Fitting a helical minibinder to a tRNA-binding domain

A binder at this site has to cover greasy side chains while satisfying the polar groups between them. The surface is mostly loops, where leucines and isoleucines lie among acidic residues and exposed backbone, and burying a polar group without a partner costs energy. The target is the tRNA-binding domain of the phenylalanine--tRNA ligase beta subunit from Sulfurimonas denitrificans, and the binder is an 82-residue miniprotein. All structures and binding changes here are computed from modelled interfaces, not measured.

Target sequence: YEVPQKIVFGRVLECKKHPDADKLNICQVDIGVSTRQIVCGASNVRAGLDVVVATIGAVMPDGTIIKPVTLRGIESEGMICSAKEIGLADINSGIIEIDSSIGKYKIGEEVS

Starting binder: SEARERLKGAKEIELLVAKSVYKQVLRALPENLEAVVQKLKDGMDPEDAAEEYQRIQENLARLLRKGARRIRRVIRQLKEEN

Folding the sequences together gives this model.
Amino acid sequence: YEVPQKIVFGRVLECKKHPDADKLNICQVDIGVSTRQIVCGASNVRAGLDVVVATIGAVMPDGTIIKPVTLRGIESEGMICSAKEIGLADINSGIIEIDSSIGKYKIGEEVS
Amino acid sequence: SEARERLKGAKEIELLVAKSVYKQVLRALPENLEAVVQKLKDGMDPEDAAEEYQRIQENLARLLRKGARRIRRVIRQLKEEN
């Protein structure tokens, strides 16, 4: 297991607007073992947020395998997940915002 | 056993995530409704605004009920494993 294939808790360290896409943000996300650049289109993404990250190689509930992609010239190495994408809700409510006051977890710890 | 502890830990994480999502939906309700007020100020037809307001309330209420059922289910599962 040299390749991350997990969905983990992450923390958005930095979030800035994508220069060539109105709805995309370029995020630097701590996933425990490292920091990854992830492009995110959710309207609620912001620095300081604790999130759920599908790392490269993760198999999503719909069978999709997360791969490195380039979005409008910017590399993305993962996906910050919504509740729909991990099968918790059938709606587009933005990315999950983990509330650290509700329970204990570590950044990089597996969600599932 | 180790397998039992891993299953319990996974359920506790599922509960944390489910509660976080529930809270997120609950706290978004006033913001979503206020967005309709802003659209009305920007010239939205009042009848259309009333319909959108009602749909937002109904949609978020449905999501909260589904979230509550999931939370109760995971709590029940944790109790049954003890």

The binder's first helix supplies most of the starting interface. Its I13, L16 and V17 gather around target F9, while its S20 and Q24 hydrogen-bond to the target's backbone. From the second helix, L63 touches target I91 and R70 touches target L88. Each variant is compared with the baseline, meaning the best design so far, which at first is the starting binder.

1. What does R70->V do on the binder's second helix? Prediction: binding is weaker. Arginine rests against target L88, whereas valine keeps no steady contact, probably because it is too short. Elsewhere, binder N59 gains contacts with target D90 and I91, but binder L16 loses target F9.

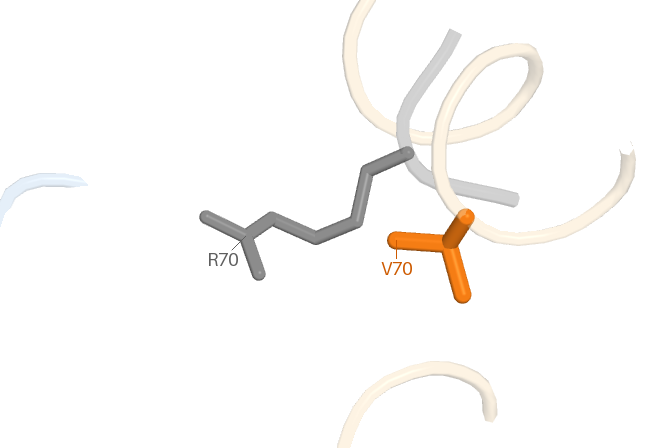
R70->V with the old binder laid onto the new pose, the old side chain gray and the new one orange; target residues, blue in close-ups, are too distant to be drawn here. Here and below, any dashes link polar atoms that lie close in one sampled model; only those that persist from model to model count as bonds in the text.

2. How does R70->I compare with the baseline? Prediction: the edit is expected to hurt. Isoleucine also loses target L88, although the first helix picks up contacts with target L88, N92 and S93. A hydrophobic side chain suits a leucine partner in principle, but this one seems to lack the reach.

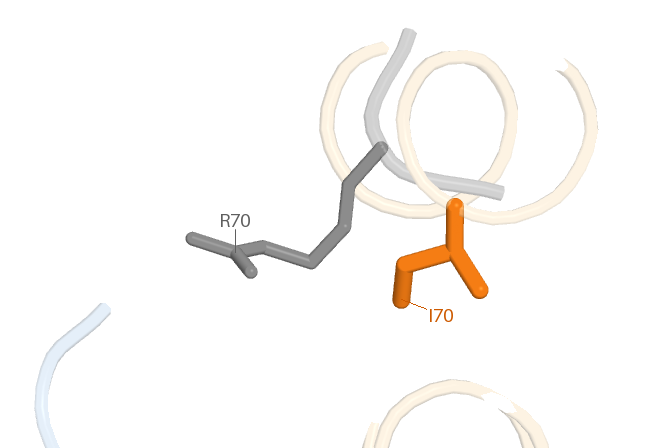
R70->I with the old binder laid onto the new pose and no target residue near enough to draw.

3. And R70->M, with a flexible, unbranched side chain? Prediction: it is computed to be unfavorable. The variant cannot be placed reliably, so contacts do not explain the result. None of these hydrophobic replacements matches arginine beside target L88, and the binder keeps R70.

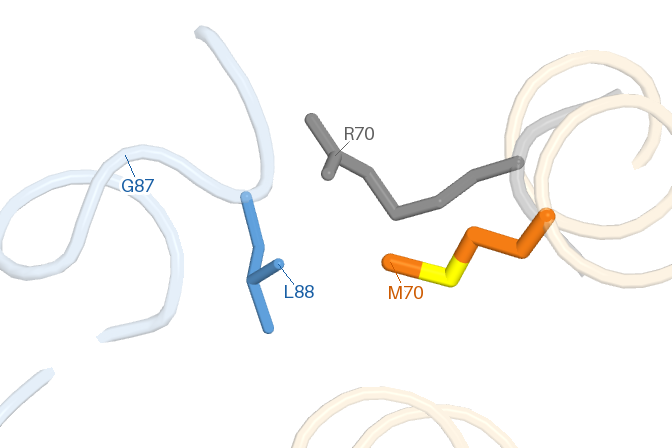
R70->M laid onto the earlier design's pose, with target G87 and L88.

4. What happens with L16->Y/K19->Y on the first helix? Prediction: binding is much weaker. In the baseline, L16 nestles among target F9, I102, G103 and Y105, and K19 leans on target I102. The variant has no dependable pose. Crowding at position 16 is plausible, but the two edits cannot be judged separately.

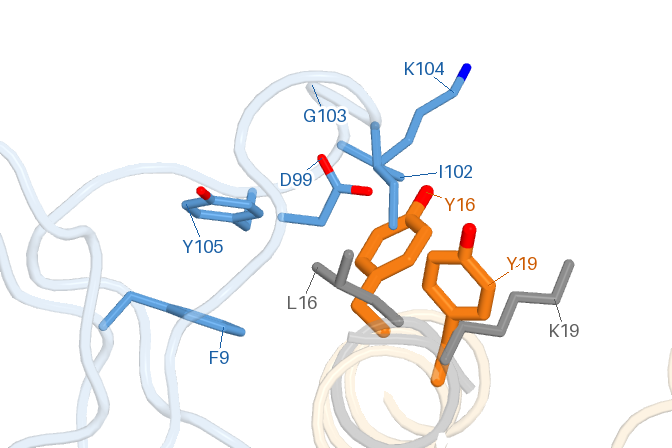
L16->Y/K19->Y with target F9, D99, I102, G103, K104 and Y105.

5. How does S20->W fare, midway along the first helix's binding face? Prediction: it is expected to hurt badly. Serine fits against target I98 and hydrogen-bonds to the backbone of target D99. With tryptophan the binder's placement is uncertain, and the large ring probably has too little room.

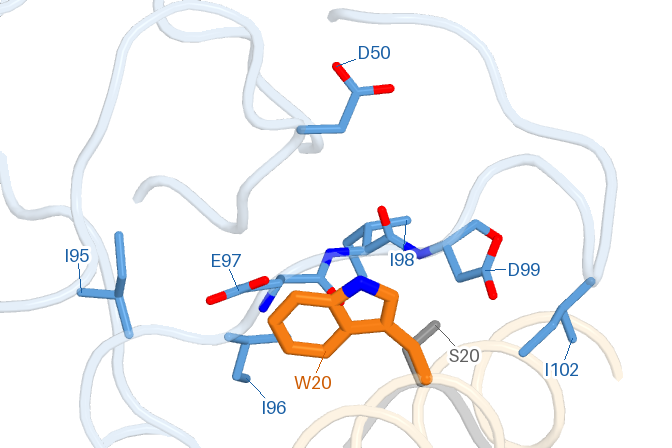
S20->W laid onto the earlier design's pose, with target residues including I96, E97, I98, D99 and I102.

6. What comes of L63->E on the second helix? Prediction: binding is stronger, and this variant becomes the baseline. Leucine touches only target I91, while glutamate lies along A89, D90 and I91 and hydrogen-bonds to the D90 backbone. Binder N59 also bonds to that backbone, and binder L60 meets target I91. These gains apparently outweigh the repulsion from the nearby negative charge of D90.

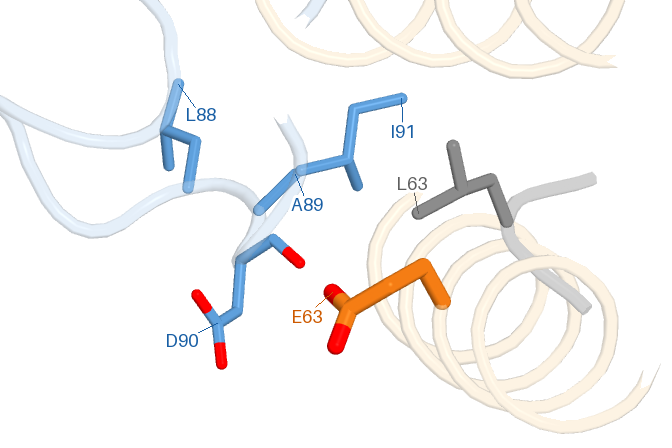
L63->E with target L88, A89, D90 and I91.

7. What does glutamate do on the first helix, as S20->E? Prediction: the edit is computed to be highly unfavorable. No trustworthy pose emerges. Serine's place against target I98 and the D99 backbone may be too tight for a longer side chain, and the acidic neighbourhood could add repulsion.

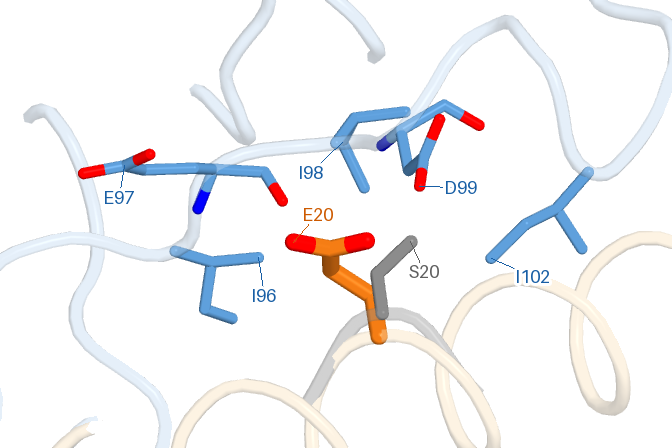
S20->E laid onto the earlier design's pose, with target I96, E97, I98, D99 and I102.

8. What about the uncharged S20->L? Prediction: binding is far weaker. Leucine reaches target I96 and I102 but gives up serine's contact with I98 and its bond to the D99 backbone. Binder I13 and L16 lose contacts too, while V17 and R27 gain some. The extra bulk seems to shift the helix, so S20 stays.

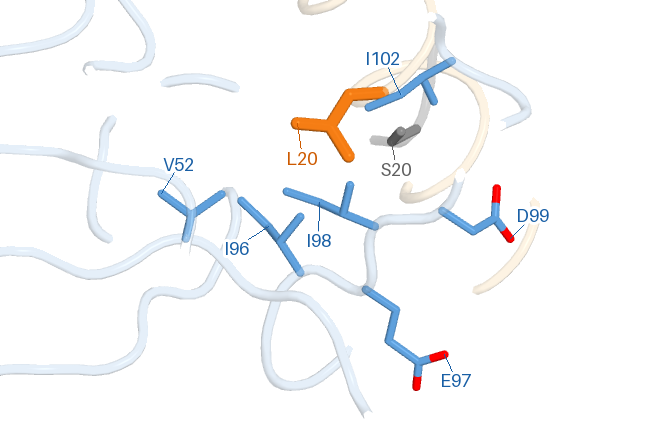
S20->L with target V52, I96, E97, I98, D99 and I102.

9. How does A28->R/N32->Y act farther along the first helix? Prediction: the pair is expected to be harmless, with no clear gain, and the baseline stands. The old residues only graze target S93 and N92. Now R28 hydrogen-bonds to the S93 backbone and Y32 rests on S93. Losses elsewhere, including binder N59's bond to target D90, may cancel the benefit.

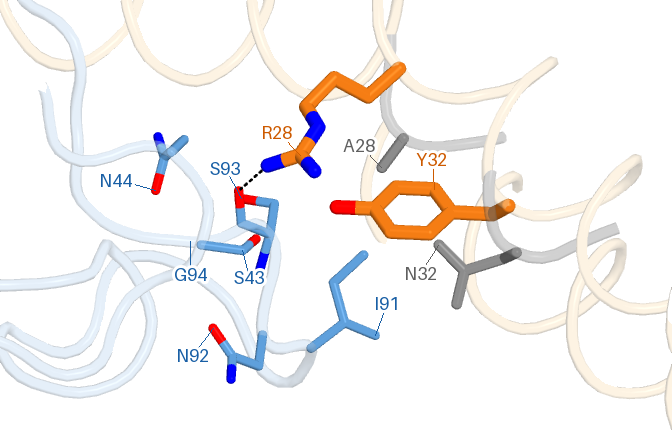
A28->R/N32->Y with target S43, N44, I91, N92, S93 and G94.

10. What is the effect of E63->G? Prediction: it is very harmful to binding. Glycine has no side chain to cover target A89, D90 and I91 or to bond to the D90 backbone, and it can also loosen a helix. Either could matter, though the modelled complex is too uncertain to say.

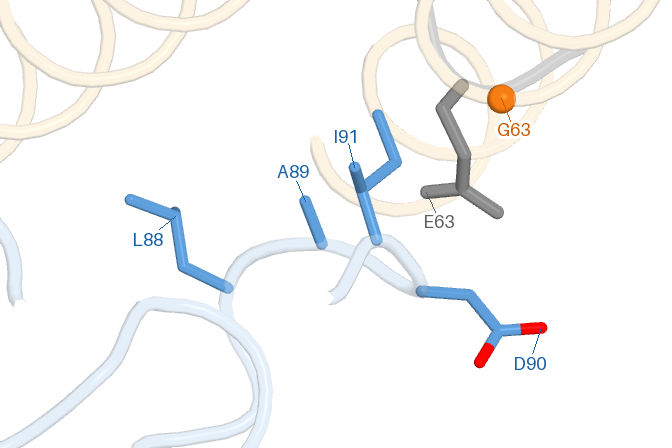
E63->G with target L88, A89, D90 and I91.

11. What does G9->R do early in the first helix? Prediction: it is expected to help, and R9 joins E63 in the baseline. Glycine makes no lasting contact, but arginine forms a salt bridge with target E109 and a hydrogen bond to the backbone of target K104. Its length and positive charge seem to extend the interface enough to offset some lost packing by binder I13 and L16.

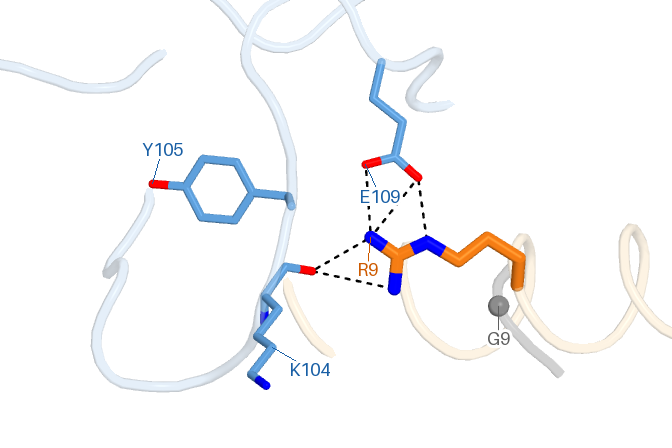
G9->R with target K104, Y105 and E109.

12. What if V21->A/V25->F moves bulk one turn along the first helix? Prediction: binding is weaker. V21 sits against target A83 and I96, which alanine hardly reaches. V25 touches only target I91, while phenylalanine spreads across A83, A89, I91 and S93. The ring may not repay the packing lost at position 21, but neither edit is tested alone.

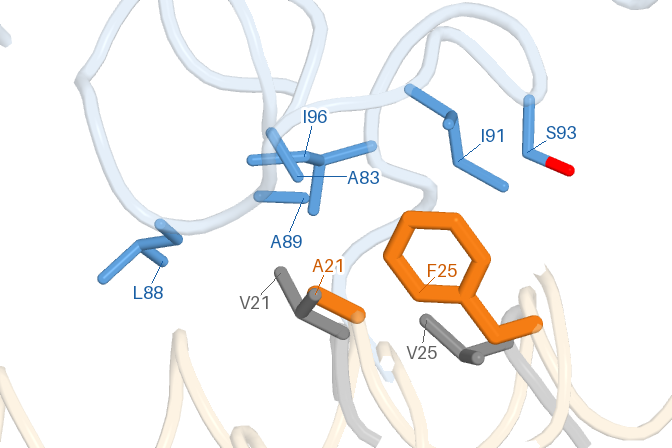
V21->A/V25->F with target A83, L88, A89, I91, S93 and I96.

13. How does I13->V/E63->K, with an edit on each helix, turn out? Prediction: the pair is computed to be strongly unfavorable. Valine retains isoleucine's contacts with target F9 and V111. Lysine keeps target I91 but loses A89, D90 and the backbone hydrogen bond, despite carrying the opposite charge to D90. That points toward position 63, without ruling out a cost from valine.

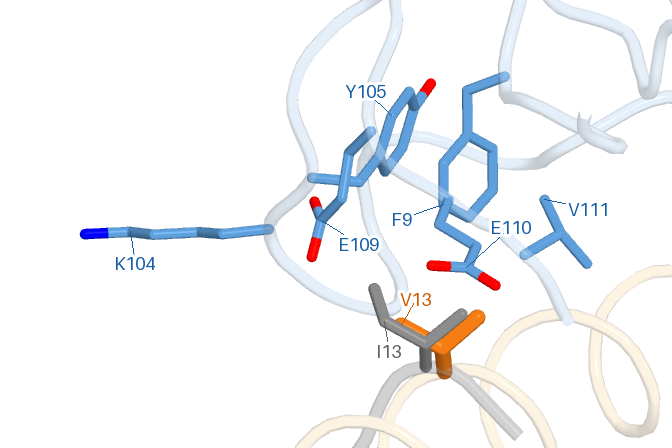
I13->V with target F9, K104, Y105, E109, E110 and V111.

14. What follows from L60->S on the second helix? Prediction: binding is about the same, so the baseline keeps leucine. Serine only brushes target I91, where leucine makes full contact. This suggests that leucine's packing here contributes little.

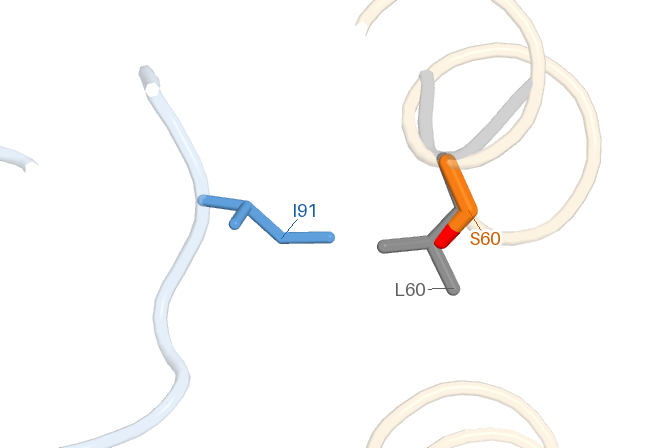
L60->S with target I91.

15. What does V25->L change on the first helix? Prediction: the edit is computed to be neutral and is not carried forward. Leucine touches target I91 just as valine does. Binder K66 gains a salt bridge to target D90 while binder L60 loses I91, possibly an even trade.

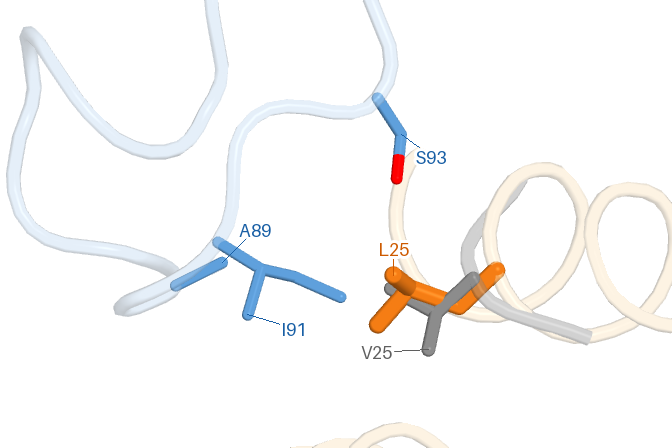
V25->L with target A89, I91 and S93.

16. How does an aromatic ring fare in L60->Y? Prediction: it is computed to be favorable, and Y60 enters the baseline. Like leucine, tyrosine lies against target I91, perhaps covering it better with its broad ring. A salt bridge from binder K66 to target D90 appears, but it also appears in variants that bring no gain, so the contacts do not fully explain this result.

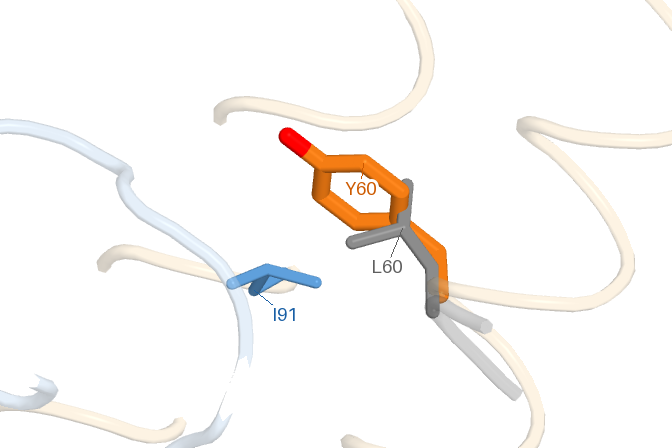
L60->Y with target I91.

17. What happens with V25->G/A28->T on the first helix? Prediction: binding is stronger, and both edits are carried forward. Glycine nearly gives up valine's contact with target I91, while threonine meets target S93, which alanine does not steadily reach. Binder N32 and Y60 gain hydrogen bonds to the backbone of target N92, and binder N59 to that of D90, as the K66 salt bridge disappears. The helices may settle more snugly against this loop, though neither edit can be credited alone.

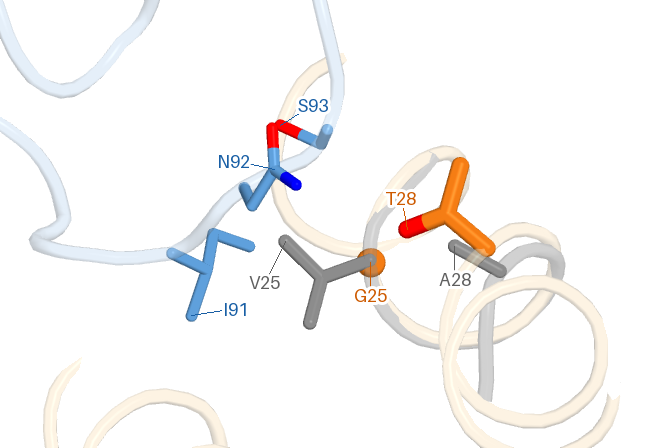
V25->G/A28->T with target I91, N92 and S93.

18. What does S20->R/R70->Y do across the two helices? Prediction: the pair is expected to hurt severely, and the baseline is unchanged. It replaces the serine bonded to the backbone of target D99 and the arginine resting on target L88, and no reliable pose results. Both positions respond poorly to earlier edits, so either or both could be responsible.

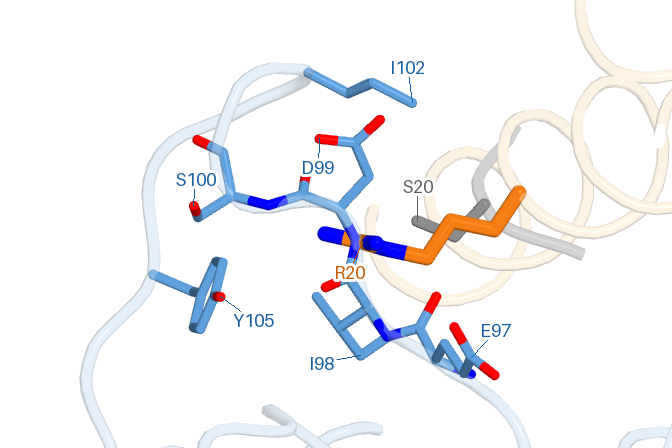
S20->R laid onto the earlier design's pose, with target E97, I98, D99, S100, I102 and Y105.

The best design overall is variant 17, which differs from the start by G9->R/V25->G/A28->T/L60->Y/L63->E. Its predicted binding is much stronger than the starting binder's, and its interface is modelled with confidence.

Final binder: SEARERLKRAKEIELLVAKSVYKQGLRTLPENLEAVVQKLKDGMDPEDAAEEYQRIQENYARELRKGARRIRRVIRQLKEEN

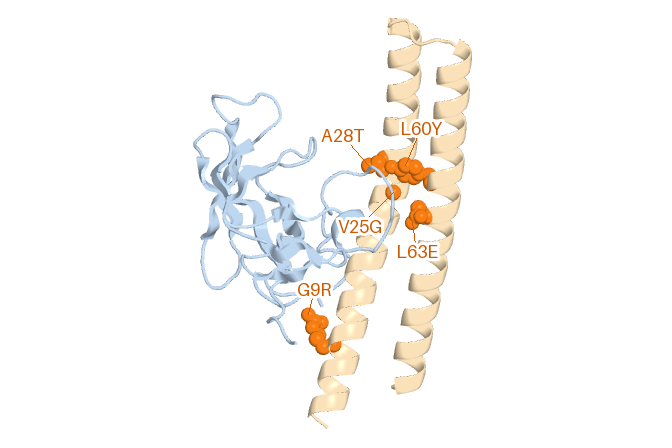
The whole final complex, with the target pale blue, the binder pale orange and the side chains that differ from the start as orange spheres.

For this target, the predictions favor a hydrophobic patch flanked by hydrogen bonds to loop backbone. On the binder's first helix, aliphatic I13, L16 and V17 cover target F9, and V21 covers target A83, L88 and I96. Position 20 does best as a small serine bonded to the backbone of target D99, with Q24 bonding to the backbone of target S93, I95 and E97. Positive side chains suit the rim, where binder R9, K23 and R27 pair with target E109, D99 and E97, although only R9 is tested directly.

Along the target loop from L88 to S93, the predictions favor arginine at binder position 70, tyrosine at 60, glycine at 25 together with threonine at 28, and a glutamate at 63 that reaches the D90 backbone despite the like charge. They argue against larger residues at 20, hydrophobic replacements at 70 and glycine at 63. The paired edits L16->Y/K19->Y, V21->A/V25->F and I13->V/E63->K are also disfavored. Extra contacts alone do not ensure stronger predicted binding, and the favored designs keep the central backbone hydrogen bonds while adding new ones toward the edges.